Student: The target is the ribbon-helix-helix protein CopG domain-containing protein from Ruminococcus: MEMKIRITDEQLVKQMDEVIKEEGFTSRNQFITYVISMYLTSENKFFLRAFSPVMREICKESIDEQKKNTEHLLQKNEIIMQDMLRTMNDIRAVFYSEITEKETKENDKKNRI

The starting minibinder is: SASPEVRGLIALMLLSGNEELREKGAELREKFEAVEADEDLSEEEKEELVNENAEEIFEEWQNQ

The predicted pose of the binder on its target:
């Protein structure tokens, strides 16, 4: 049976690949399997006590990074929306100028006779 | 390896973006490698010492 795992935190994935290489693991699959197997089968009471706080710290940083990226995207969307509104107002100003010019020409025709 | 669990814990600590936890992980790795390389220690003595060192370093991090 094959399982797919999606990790969207790119910085975490880069750090994981560095740790895999430096600590002598052979692949992402082998590393993840190693960690999961240790947690599920270990009788080492210290390791089981230490695992949760360390994992929580890793996950907290991933969550904080996603929150920061979301805030950045919202700010970017606001700037784009302000630019669109500015463009629409410029188009309205040109359209209004064209209407005023037509009204002036129509008034000039009426005044000739 | 004197302790597959401590080796795994080191890797997890080094994976963290928290600099202090990474520093503790690097410290534990250094001690782990020193114990593994000590030819005067039995495998049982290596396992016991590695676990003692890991517990000490983890408690230092947890209590800060």
């Amino acid at each position: 049976m094959e399982m797919k795992i999606r990790i969207t935190d790119e910085q975490l994935v880069k750090q994981m690949d560095e740790v895999i290489k430096e600590e002598g693991f052979t692949s992402r699959n082998q590393f993840i399997t190693y960690v999961i197997s240790m947690y599920l089968t270990s009788e080492n009471k210290f390791f089981l006590r230490a695992f949760s706080p360390v994992m929580r710290e890793i996950c907290k940083e991933s969550i904080d990074e996603q929150k920061k990226n979301t805030e950045h995207l919202l700010q970017k969307n606001e700037i784009i929306m302000q630019d669109m509104l500015r463009t629409m107002n410029d188009i309205r100003a040109v359209f209004y100028s064209e209407i005023t010019e037509k009204e002036t020409k129509e008034n000039d025709k009426k005044n000739r006779i | 390896s004197a302790s597959p669990e401590v080796r795994g814990l080191i890797a997890l600590m080094l994976l963290s973006g928290n600099e202090e936890l990474r520093e503790k992980g690097a410290e534990l790795r250094e001690k782990f490698e020193a114990v593994e390389a000590d030819e005067d220690l039995s495998e049982e003595e290596k396992e016991e010492l590695v676990n003692e060192n890991a517990e000490e370093i983890f408690e230092e991090w947890q209590n800060q």

Tutor: All structures and binding outcomes here are computed, not measured.

Student: What does Ala11Leu do to the binder?

Tutor: It is predicted to be strongly deleterious. Ala11, in the first helix, sits against target Phe25 and Phe31. Leucine also reaches target Glu23 and Tyr34, but binder Glu5, Met13 and Leu14 lose contacts, suggesting that the bulk unseats the helix.

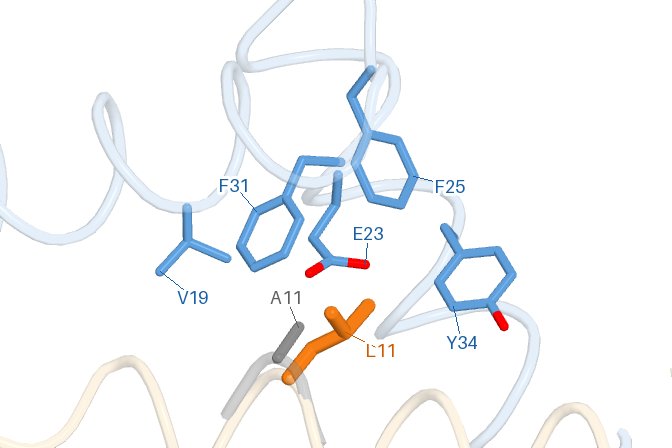
Ala11Leu near target Glu23, Phe25, Phe31 and Tyr34, with the old side chain gray, the new orange and the target blue. Dashes in these pictures mark polar contacts in a single prediction; the description keeps to bonds found in a majority of the models.

Student: And Arg29Leu, in the second helix?

Tutor: The prediction is strongly deleterious, with no reliable binding arrangement. Arg29 forms a salt bridge with target Glu23, which an uncharged leucine cannot supply.

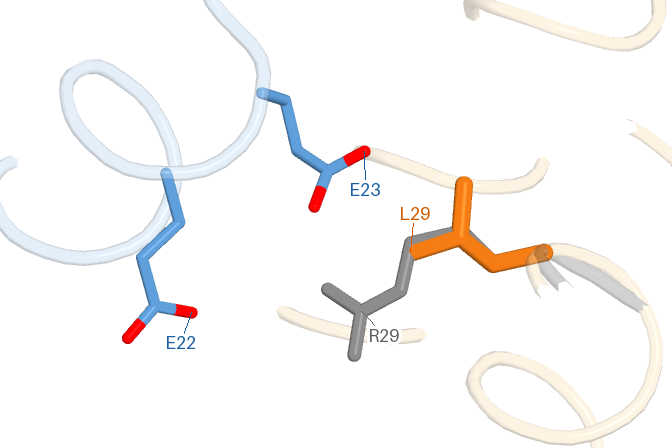
Arg29Leu, overlaid on the earlier pose, near target Glu22 and Glu23.

Student: What about Ala54Gln, in the third?

Tutor: This mutant is predicted to be strongly deleterious and cannot be placed with confidence. Alanine's methyl group rests against target Phe46, perhaps leaving no room for a longer, polar side chain.

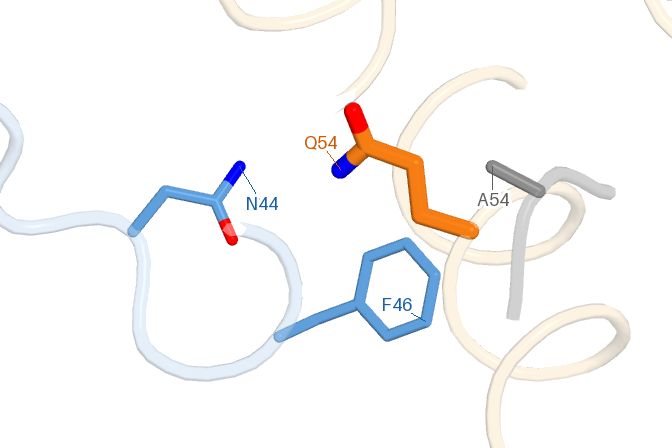
Ala54Gln, overlaid on the earlier pose, near target Asn44 and Phe46.

Student: How does Leu9Val fare?

Tutor: It comes out as strongly deleterious, with an uncertain pose. Leu9 reaches from the first helix to target Phe46, Phe47 and Ala50. Valine is hydrophobic too, but shorter and less suited to helices, so it may fill that patch poorly.

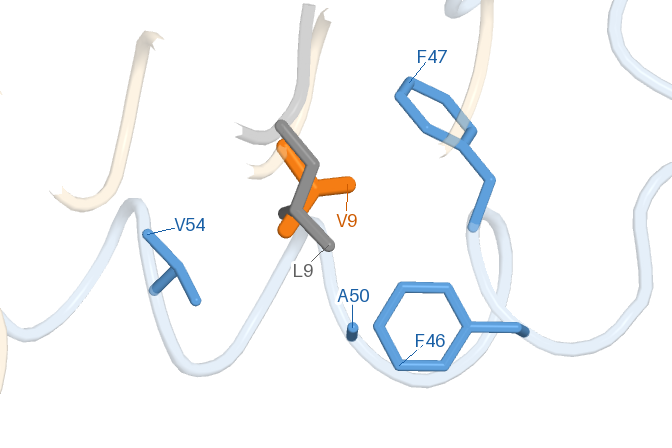
Leu9Val near target Phe46, Phe47, Ala50 and Val54.

Student: What happens with Glu5Asp?

Tutor: It is predicted to be deleterious. Glu5, early in the first helix, touches target Met38, Ser42, Asn44 and Phe47. Aspartate preserves its hydrogen bond to Ser42 but loses the packing there, and binder Pro4 loses target Met38. The extra length of glutamate seems useful.

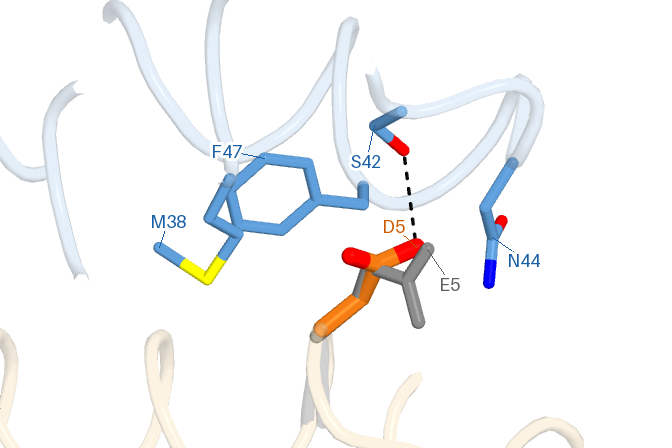
Glu5Asp near target Met38, Ser42, Asn44 and Phe47.

Student: And Leu12Gln?

Tutor: A strongly deleterious effect is predicted, and no dependable complex emerges. Leu12, in the first helix, nestles among target Val35, Phe51, Met55 and Ile58. Burying a polar amide among these hydrophobic residues is probably costly.

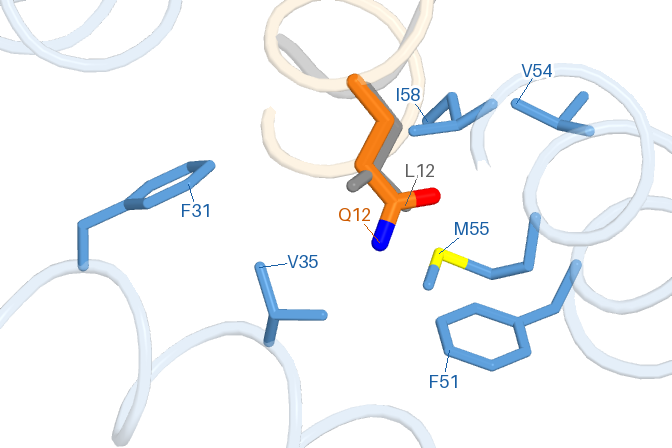
Leu12Gln, overlaid on the earlier pose, near target Val35, Phe51, Met55 and Ile58.

Student: What does Arg7Lys do?

Tutor: On this reference it is predicted to be strongly deleterious, leaving the binder's position in doubt. Arg7, in the first helix, hydrogen-bonds to the backbone of target Glu23 and lies against Phe25. Lysine could in principle do both, so the contacts do not explain the result.

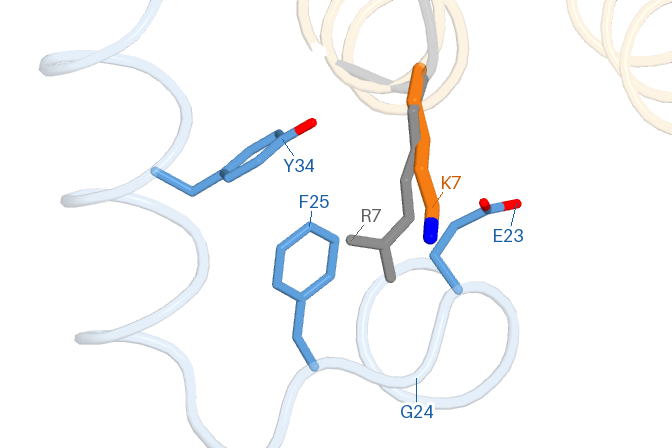
Arg7Lys near target Glu23, Gly24, Phe25 and Tyr34.

Student: How about Asn51Leu?

Tutor: Strongly deleterious is again the prediction, without a trustworthy pose. Asn51, in the third helix, hydrogen-bonds to target Asn44. Leucine is similar in size but cannot make that bond, which may account for the loss.

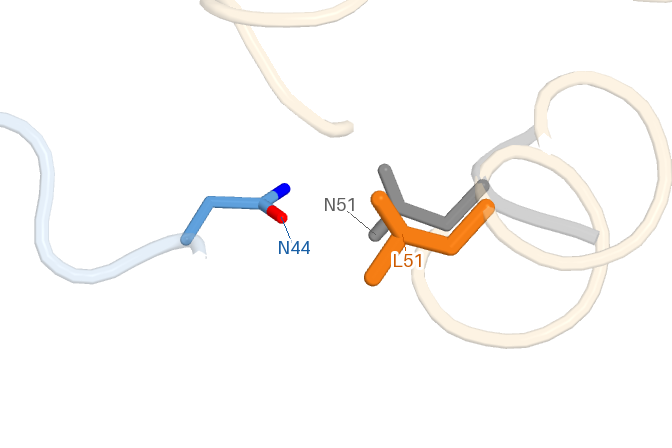
Asn51Leu near target Asn44.

Student: And Glu55Gln, a turn further along?

Tutor: That is predicted to be strongly deleterious. Glutamine still touches target Phe46, but the salt bridge to target Arg49 disappears, as does the one from binder Glu59. Lost charge pairing may contribute, though it need not be the whole cause.

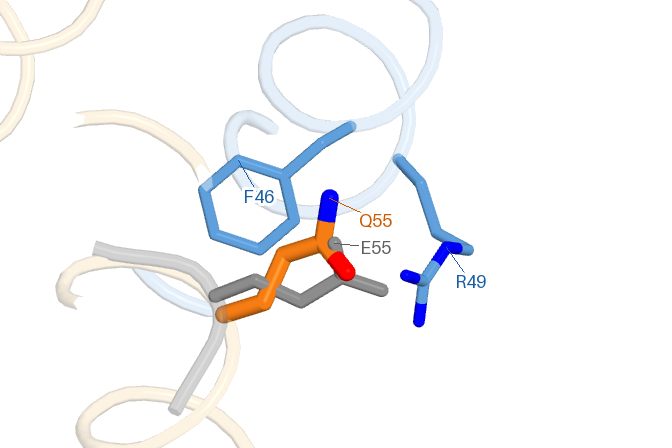
Glu55Gln near target Phe46 and Arg49.

Student: What about Ala54Arg?

Tutor: The mutant is predicted to be strongly deleterious, with no convincing placement. Like glutamine, arginine puts a long, polar side chain where alanine meets target Phe46. Both results suggest a tight, nonpolar site.

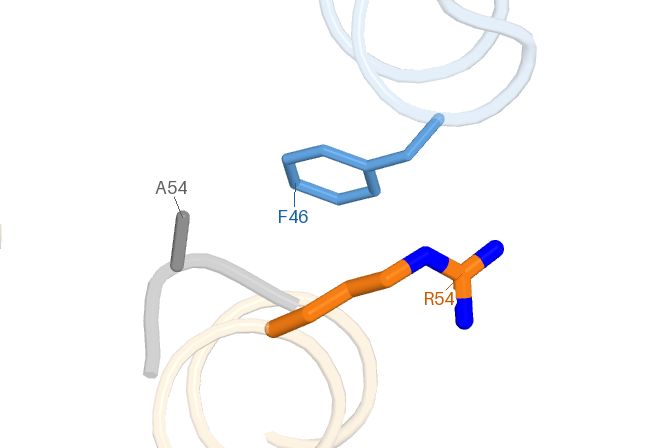
Ala54Arg, overlaid on the earlier pose, near target Phe46.

Student: What does Gly8Ala do?

Tutor: It is predicted to be beneficial, and becomes the reference. Gly8, in the first helix, only grazes target Tyr34, whereas alanine settles against both Tyr34 and Phe47, although binder Ala11 loses target Phe25. The methyl group probably fills a small gap and may also steady the helix.

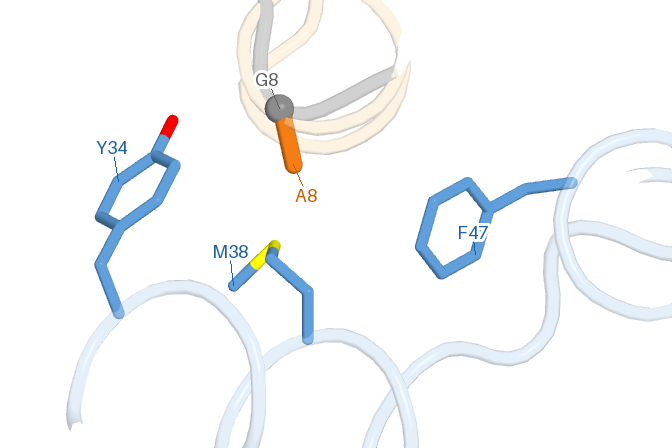
Gly8Ala near target Tyr34, Met38 and Phe47.

Student: And Arg7Lys on this reference?

Tutor: Now it is predicted to be neutral, so Arg7 stays. Lysine keeps the hydrogen bond to the target's Glu23 backbone and the contact with Phe25, and adds Tyr34. Perhaps Ala8 secures the helix enough to tolerate the change: its effect depends on the surrounding sequence.

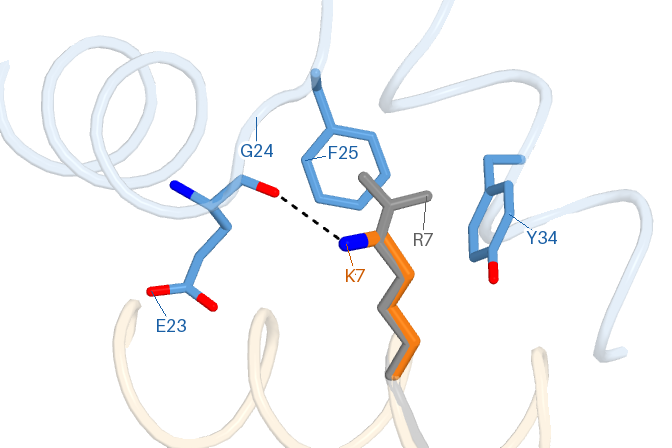
Arg7Lys near target Glu23, Gly24, Phe25 and Tyr34.

Student: How does Glu55Asp fare?

Tutor: The predicted effect is strongly deleterious. Aspartate retains both the contact with target Phe46 and the salt bridge to Arg49, while binder Ala8 loses target Phe47. That hardly explains so large a drop, but charge alone is evidently not enough here.

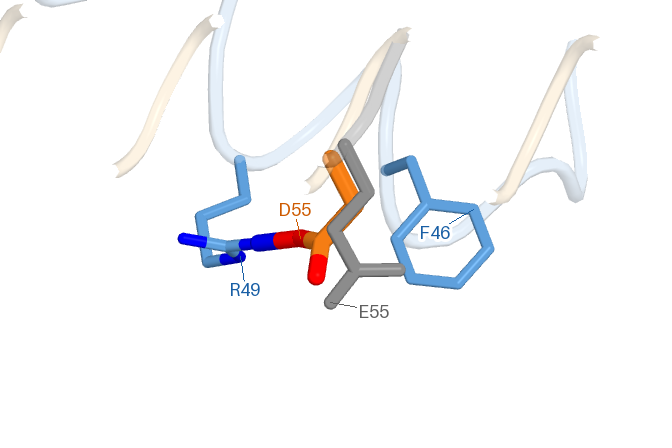
Glu55Asp near target Phe46 and Arg49.

Student: What about Leu21Arg?

Tutor: This change is predicted to be beneficial and joins Gly8Ala in the reference. Leu21, in the second helix, lies against target Glu57. Arginine keeps that contact and adds a salt bridge, plausibly a better match for an acidic neighbor. Binder Ser16 gains a hydrogen bond to target Glu61, and binder Leu15 trades target Leu12 for Val19 and Phe31. Binder Asn18 loses its hydrogen bond to target Glu57, and binder Leu9 loses target Phe47.

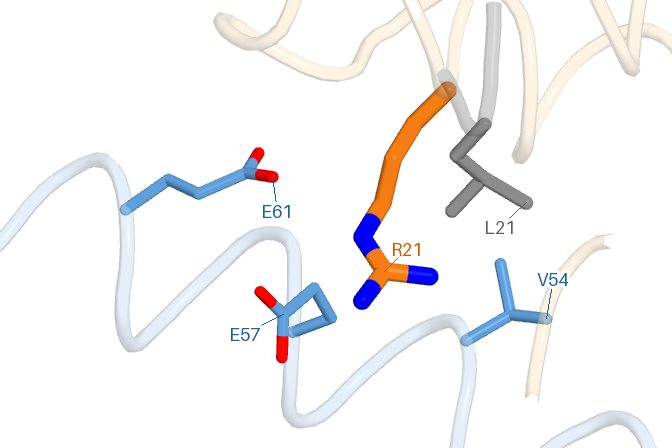
Leu21Arg near target Val54, Glu57 and Glu61.

Student: And Leu14Phe?

Tutor: It is predicted to be deleterious. At this first-helix position, phenylalanine keeps leucine's backbone hydrogen bond to target Gln15 and its contact with Glu23, and adds Val19. Salt bridges appear elsewhere, but binder Ala8, Met13 and Trp61 lose target Met38, Val54 and Pro53, respectively. The ring may shift the binder at the expense of hydrophobic packing.

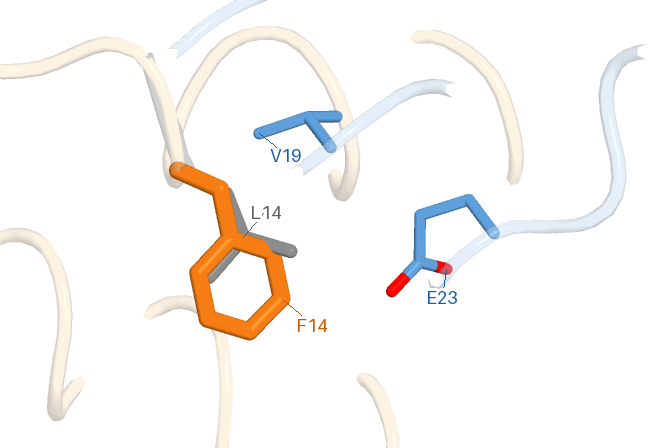
Leu14Phe near target Val19 and Glu23.

Student: What does Arg21His do?

Tutor: The prediction is neutral, so Arg21 stays. Histidine still touches target Glu57, with a hydrogen bond replacing the salt bridge. Binder Ser16 also bonds to that glutamate, while binder Leu9, Phe58 and Trp61 each give up some packing. A polar partner for Glu57 seems to matter more than a full charge.

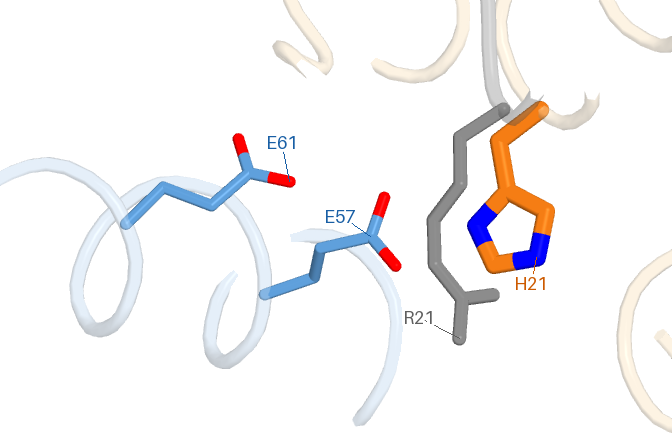
Arg21His near target Glu57 and Glu61.

Student: Which design is best overall?

Tutor: Gly8Ala+Leu21Arg, which has a confidently modelled interface and is predicted to bind far better than the start: SASPEVRALIALMLLSGNEERREKGAELREKFEAVEADEDLSEEEKEELVNENAEEIFEEWQNQ

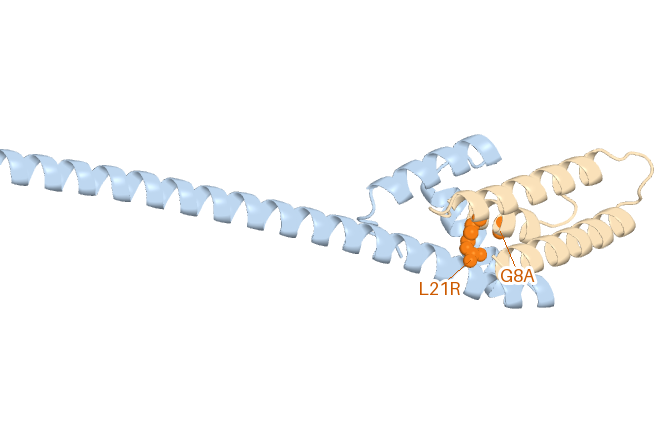
The final complex, with the target pale blue, the binder pale orange and the side chains changed by Gly8Ala+Leu21Arg as orange spheres.

Student: So what does this target want from a binder?

Tutor: The predictions favor a first helix fitted closely to the target's hydrophobic surface. That means leucine at binder position 9 against target Phe46 and Ala50, leucine at 12 against target Val35, Phe51 and Met55, and small alanines at 8 and 11 beside the target's aromatic rings. In the third helix, binder Ala54 and Phe58 cover target Phe46.

Around this core, they favor matched polar partners: binder Glu5 for target Ser42, Asn51 for target Asn44, Arg29 for target Glu23, and arginine or histidine at 21 for target Glu57. Arginine is the safer choice at binder position 7. Glutamate is preferred at 55, although its salt bridge is absent from the final model.

They disfavor extra bulk at binder positions 11, 14 and 54, shorter side chains at 5, 9 and 55, a polar residue at 12, and leucine in place of the polar partners at 29 and 51.